Tuning a minibinder against the DENND4B MABP domain

The surface covered by this minibinder, on the MABP domain of mouse DENN domain-containing protein 4B, consisted mostly of loops. Rich in glycine and proline, they offered exposed backbone alongside a lysine and a few hydrophobic side chains.

Target sequence: AEPITDVAVIARALGEEVPQGYTCIQTSAGGHPLELSAGLLGGTQPVICYRRGRDKPPLVELGVLYEGKERPKLGFQVLDTTPYSHSANLAPPGPGHPRTYLMYRRAAEGAGLHALGITDLCLVLPSKGEGTPHTYCRLPRNLNPGMWGPAVYLCYKVGL

Starting binder sequence: GFEFEFSDDPNYEVDVDELVEINRRILRYVRENGSAEMAKRAYAYVKAYYKKYKHKMSEEDQRKIRELLEEIRRVIEEQ

The 79-residue binder laid its N-terminal loop beside target Lys69 and set two helices against the target loops carrying Pro95 and Met147. Nothing was measured in a lab: all structures and effects were computed. Each variant was built from and compared with the reference, the best design up to that point. Swaps always refer to the binder.

Variant 1 combined p.Ile22Met, p.Arg25Lys and p.Ile26Val in the first helix. Ile22 had rested on target Leu41 and Pro95, Arg25 had grazed Leu40 and Leu41, and Ile26 had touched Met147. The swaps were predicted to be tolerated, without gain, and were not kept. All three new side chains reached target Leu41, and Val26 met Trp148, perhaps trading contacts of similar worth.

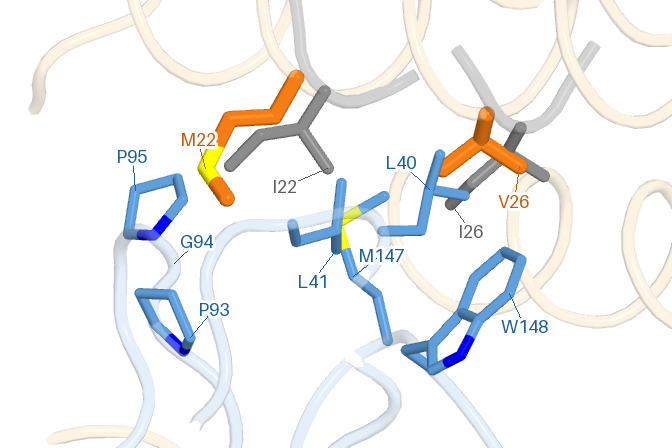
Swaps p.Ile22Met and p.Ile26Val near target Leu41, Pro95 and Met147, with old side chains gray, new ones orange and target residues blue. These views use one predicted model apiece and draw its polar contacts as dashes; the discussion ignores those that don't recur across predictions.

Variant 2 paired p.Tyr12Thr in the loop with p.Leu19Val in the first helix. Tyr12 had hydrogen-bonded to the backbone of target Gly96, and Leu19 had leaned on Pro95. Computed binding went down slightly. Val19 still touched the proline, but Thr12 made no lasting contact, plausibly because it was too short.

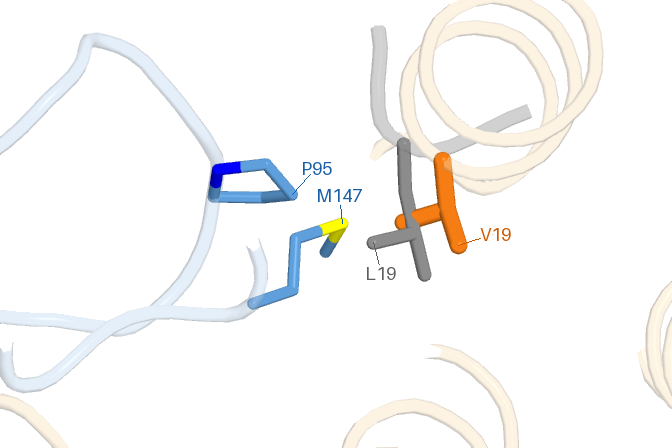
Swap p.Leu19Val with target Pro95 and Met147.

Variant 3 introduced p.Glu3Gly and p.Val20Ala. Loop residue Glu3 had hydrogen-bonded to target Tyr153 and, through its backbone, Asn142; helical Val20 had no steady partner. Predicted affinity was higher, and this became the reference. Gly3 retained only the backbone bond, while binder Ile22 gained target Met147. These contacts did not clearly explain the improvement.

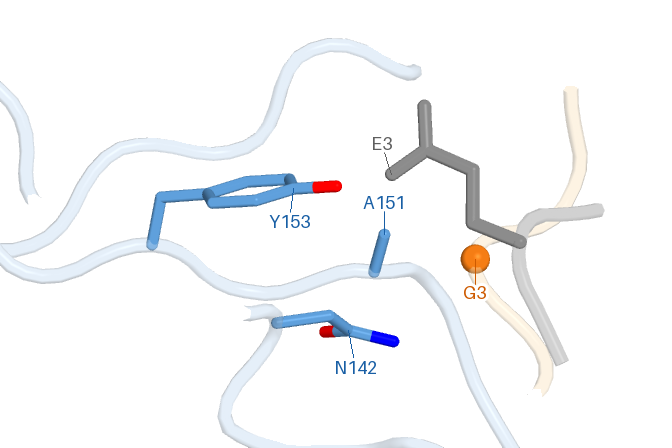
Swap p.Glu3Gly with target Asn142, Ala151 and Tyr153.

Variant 4 carried p.Ser7Thr in the loop and p.Tyr53Phe in the second helix. Ser7 had shared a backbone hydrogen bond with target Gly96, which Tyr53 only brushed. The pair was predicted to strengthen binding and was carried forward. Thr7 kept the bond and also nestled against that glycine, possibly helped by its extra methyl group, while Phe53 remained peripheral.

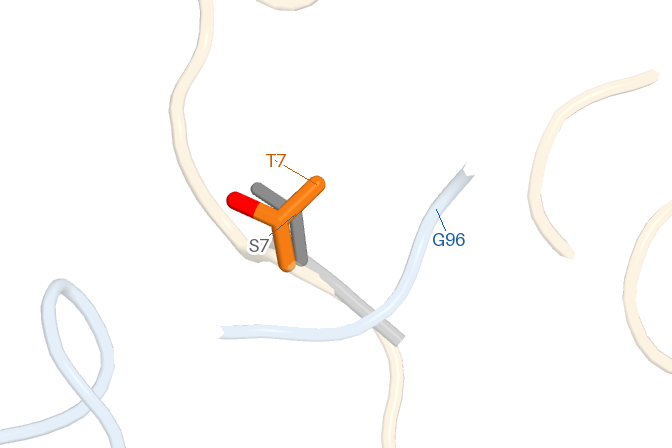
Swap p.Ser7Thr beside target Gly96.

Variant 5 made the reversions p.Gly3Glu and p.Thr7Ser, at loop residues bonded to target Asn142 and Gly96. Computed binding went down sharply. Glu3 regained target Tyr153, while Ser7 lost the close fit against Gly96. Since binder Ala20 and Phe53 remained, the loop swaps appeared important to the earlier gains, though their shares could not be separated.

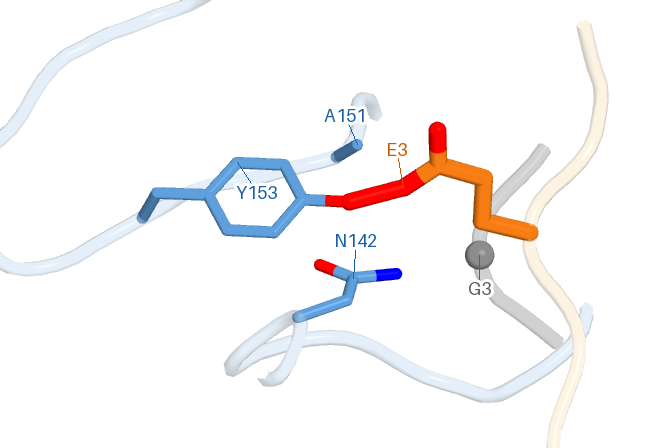
Swap p.Gly3Glu with target Asn142, Ala151 and Tyr153.

Variant 6 tried p.Asp8Trp and p.Arg25Tyr. Loop residue Asp8 had formed a salt bridge with target Lys69, while Arg25 had bonded to the backbone of target Leu40 and touched Leu41. Predicted affinity was far lower. The binder could not be placed reliably, so loss of the charge pair was only a possible cause.

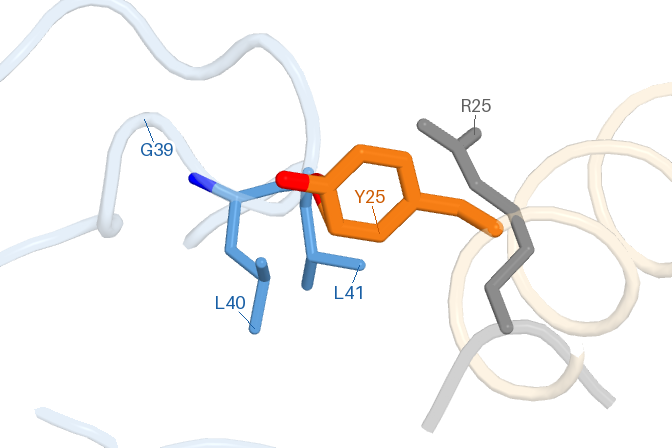
Swap p.Arg25Tyr with target Gly39, Leu40 and Leu41.

Variant 7 joined p.Thr7Asp to p.Ala20Val. Thr7 had sat against target Gly96, and Ala20 had lacked a regular contact. Computed binding was essentially unchanged, and the reference stood. Asp7 kept the backbone bond but not the packing, which binder Phe6 picked up, perhaps in compensation. Threonine was evidently not the only workable choice.

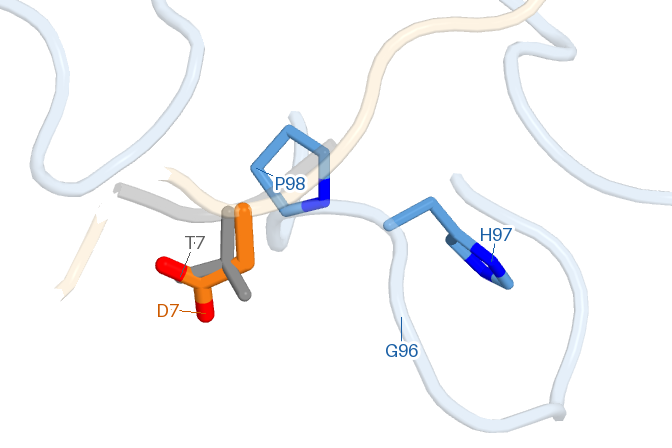
Swap p.Thr7Asp with target Gly96, His97 and Pro98.

Variant 8 brought p.Asp8Glu, p.Leu19Lys and p.Arg25Trp. On the target, Asp8 had paired with Lys69, Leu19 had touched Pro95 and Met147, and Arg25 had engaged Leu40 and Leu41. The set was predicted to destabilize the complex greatly. The salt bridge and the bond to target Leu40 vanished, and Lys19 kept only Pro95. A charged lysine may have suited that nonpolar patch poorly.

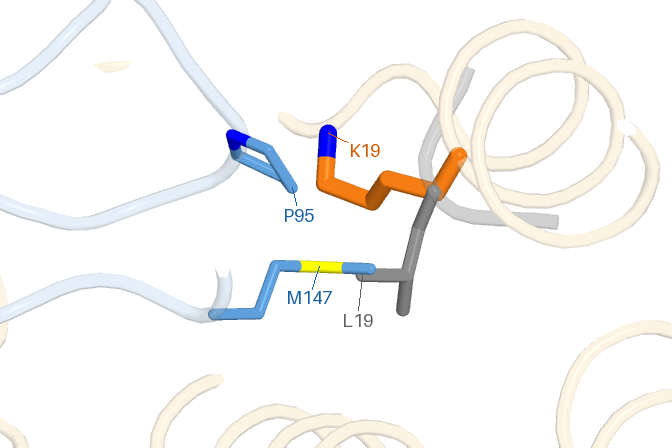
Swap p.Leu19Lys with target Pro95 and Met147.

Variant 9 combined p.Arg25Trp with p.Ile26His, replacing residues that lay on target Leu40 and Leu41, and on Met147 and Trp148, respectively. It was predicted to weaken binding. Trp25 spread across target Leu40, Leu41 and Trp148 and bonded to Gly39, and His26 kept the old partners. However, binder Ile22 and Tyr49 left target Pro95, suggesting that the new contacts came at the expense of more useful ones.

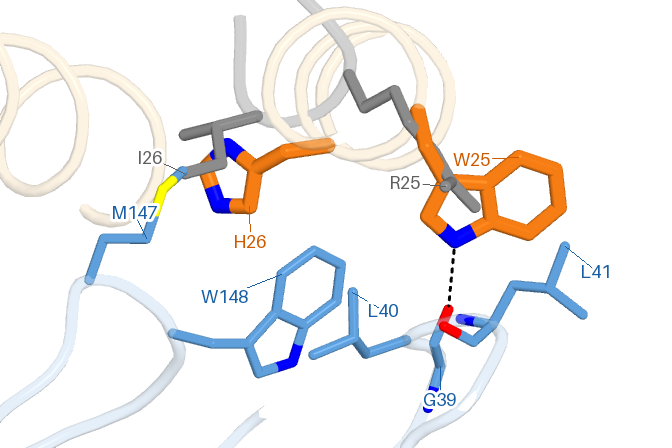
Swaps p.Arg25Trp and p.Ile26His with target Gly39, Leu40, Leu41, Met147 and Trp148.

Variant 10 altered the second helix with p.Tyr45Asn and p.Val46Leu. Tyr45 had hydrogen-bonded to the backbone of target Pro95 and His97 while covering Gly146 and Met147; Val46 had skimmed that methionine. The swaps were predicted to be severely damaging. No dependable binding arrangement emerged, possibly because asparagine could not span both target loops as tyrosine had.

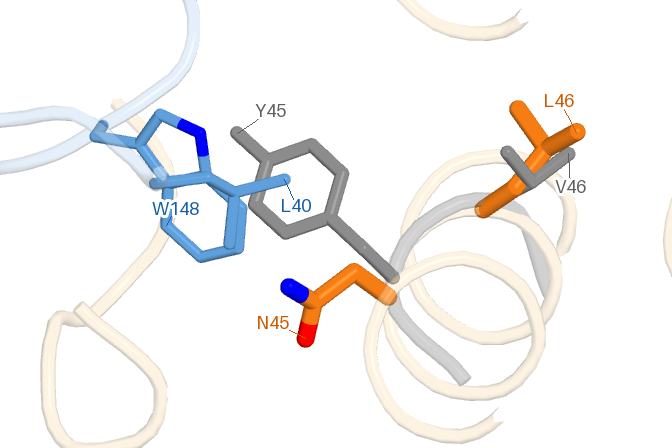
Swaps p.Tyr45Asn and p.Val46Leu with target Leu40 and Trp148, the old binder overlaid on the new pose.

Variant 11 placed p.Ile22Glu, p.Asn23Ala and p.Arg25Lys in the first helix. Ile22 had touched target Leu41, Pro95 and Met147, Asn23 had scarcely reached Met147, and Arg25 had held Leu40 and Leu41. Computed binding went up, making this the reference. Glu22 stayed on target Pro95, Lys25 brushed Trp148, and binder Ala23 and Ala42 settled against Met147. A small nonpolar residue at position 23 may have accommodated the methionine better, although no swap was tested alone.

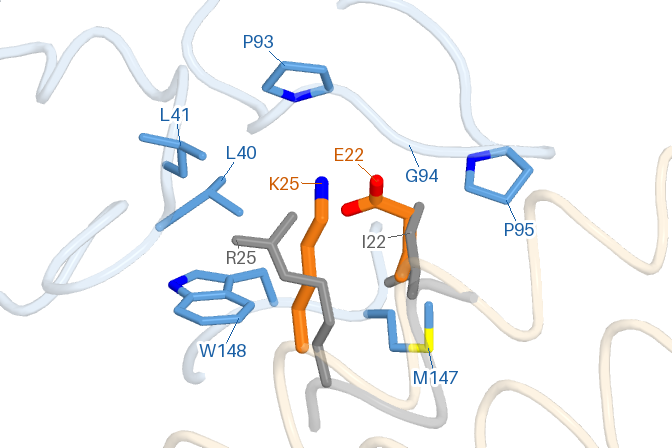
Swaps p.Ile22Glu and p.Arg25Lys with target Leu41, Pro95, Met147 and Trp148.

Variant 12 comprised p.Thr7Ser, p.Leu19Val and p.Lys25Arg, at residues touching target Gly96, Pro95 and, faintly, Trp148. Predicted affinity was much lower. The binder's position was too uncertain to offer an explanation, though Ser7 and Val19 had each appeared in an earlier setback.

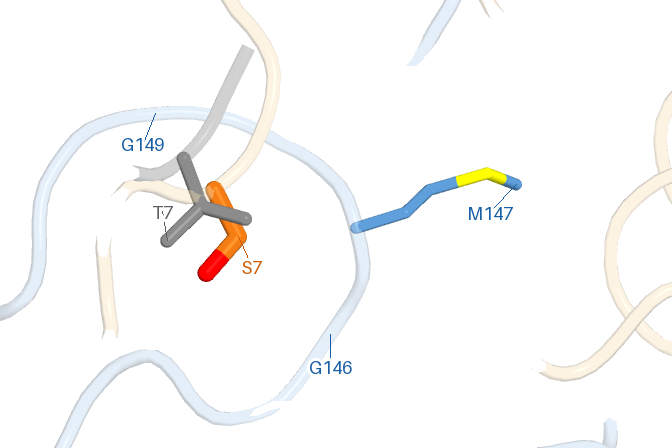
Swap p.Thr7Ser with target Gly146, Met147 and Gly149, the old binder overlaid on the new pose.

Variant 13 made p.Glu22Asn and p.Tyr49Val, one in each helix. Both old residues had contacted target Pro95, and Tyr49 also Gly96. Computed binding went down steeply. No trustworthy placement was found; the shorter side chains may have left the proline loop unsupported.

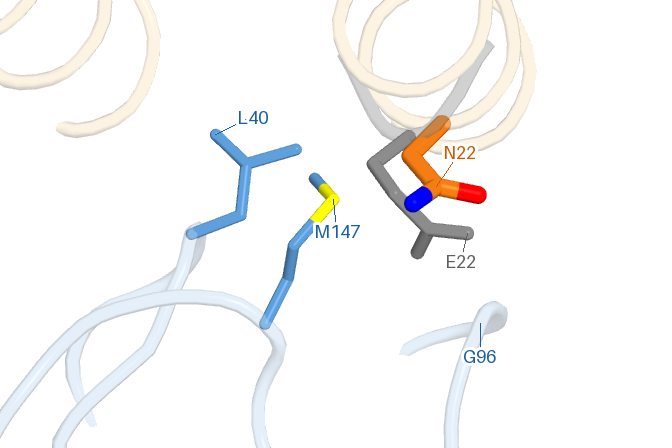
Swap p.Glu22Asn with target Leu40, Gly96 and Met147, the old binder overlaid on the new pose.

Variant 14 paired p.Asp8Glu with p.Glu18Met. Asp8 had bridged to target Lys69, and Glu18, in the first helix, had touched Pro95. The pair was predicted to be tolerated, leaving the reference in place. Both contacts survived, suggesting that either acid could serve at position 8 and that Glu8 alone was unlikely to explain variant 8.

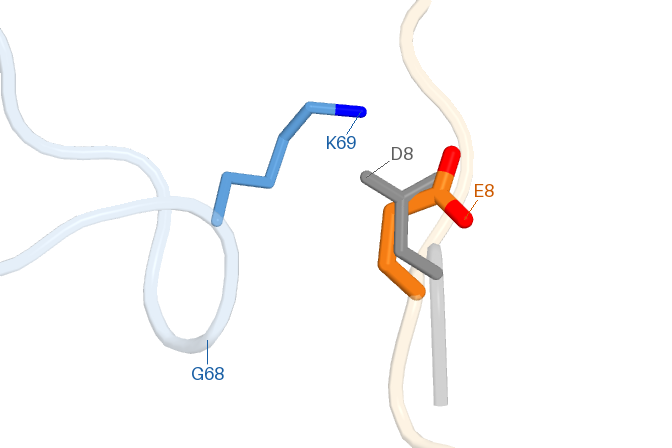
Swap p.Asp8Glu with target Gly68 and Lys69.

Variant 15 introduced p.Thr7Val, p.Asp8Trp and, in the first helix, p.Tyr29Asn. The old residues had met target Gly96, Lys69 and Gly39, respectively. The set was predicted to destabilize the complex. Asn29 found no steady partner and the binder shifted, with Val7 taking over Glu5's place by target Tyr66 and Lys69, and Trp8 lying on Gly96. Losing the acid at position 8 may have let the loop slip.

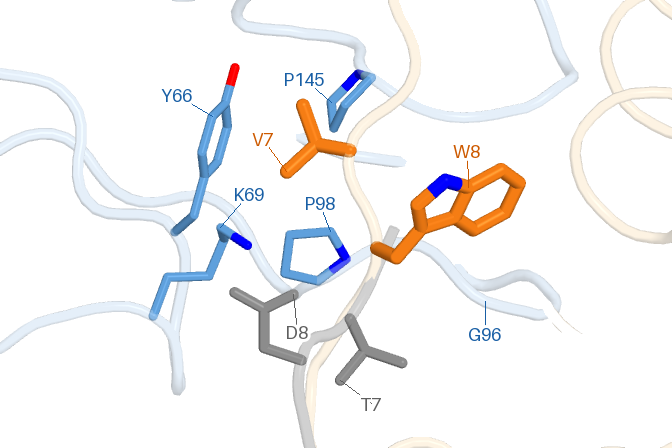
Swaps p.Thr7Val and p.Asp8Trp with target Tyr66, Lys69 and Gly96, the old binder overlaid on the new pose.

Variant 16 tested p.Phe6Tyr and p.Lys25Asn. The backbone of loop residue Phe6 had bonded to target Lys69, and Lys25 had just reached Trp148. The swaps were predicted to weaken binding drastically. The modelled placement was unreliable, and the old contacts did not explain so large an effect.

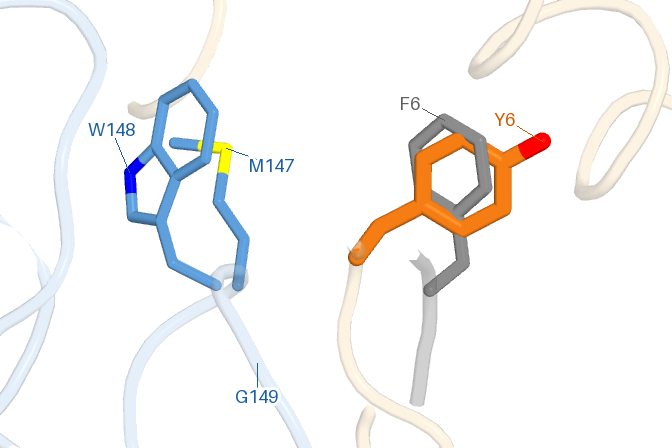
Swap p.Phe6Tyr with target Met147, Trp148 and Gly149, the old binder overlaid on the new pose.

Variant 17 combined p.Gly3Ile, p.Glu5Trp and p.Glu22Trp. Gly3 had bonded to target Asn142, and Glu22 had touched Pro95. Loop residue Glu5 had lain against target Tyr66 and Pro98, with a salt bridge to Lys69 and a backbone bond to Pro145. Predicted affinity was far lower. In a shifted pose, Ile3 met target Gly146 and Trp22 added Trp148. Trp5 kept its neighbors but neither polar link, so bulk apparently could not replace those interactions.

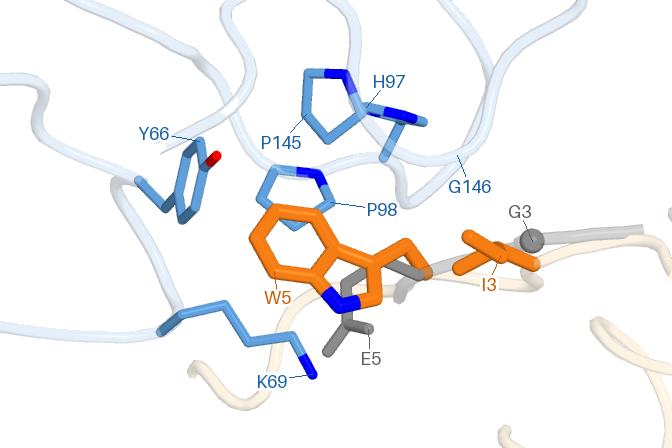
Swaps p.Glu5Trp and p.Gly3Ile with target Tyr66, Lys69, Pro145 and Gly146, the old binder overlaid on the new pose.

The best design was variant 11, carrying p.Glu3Gly, p.Ser7Thr, p.Val20Ala, p.Ile22Glu, p.Asn23Ala, p.Arg25Lys and p.Tyr53Phe. Its interface was modelled confidently, and its computed binding was far above the start's.

Final binder sequence: GFGFEFTDDPNYEVDVDELAEEARKILRYVRENGSAEMAKRAYAYVKAYYKKFKHKMSEEDQRKIRELLEEIRRVIEEQ

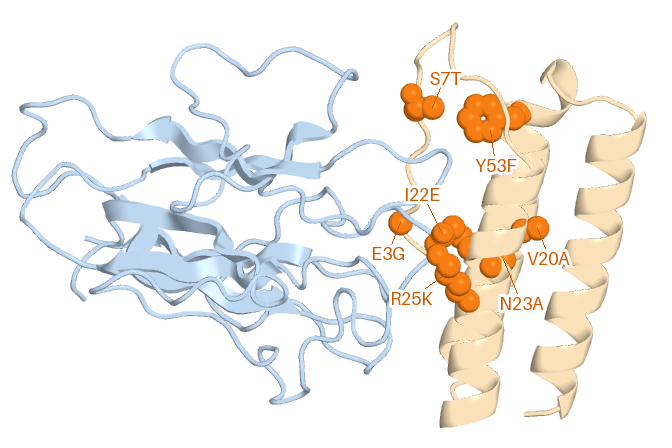
The final complex, with the target pale blue, the binder pale orange and side chains that differ from the start as orange spheres.

Against this target, the predictions favored a binder loop that made backbone hydrogen bonds to target Asn142, Pro145 and Gly96. That loop did best with glycine at position 3, threonine or aspartate at 7, and acids at 5 and 8 facing target Lys69, with Phe6 and Tyr12 retained. In the helices, they favored binder Tyr45 bridging two target loops, Leu19 and Tyr49 against target Pro95, and nonpolar Ala23, Ile26 and Ala42 around target Met147. Binder Arg41 also bonded to the target backbone, but was never varied.

Binder positions 18, 20 and 22 allowed some variety. The predictions disfavored variants with tryptophan in place of the loop acids, aromatics at 25, lysine or valine at 19, or short replacements for Tyr45 and Tyr49, although each of those swaps was seen only in combination with others.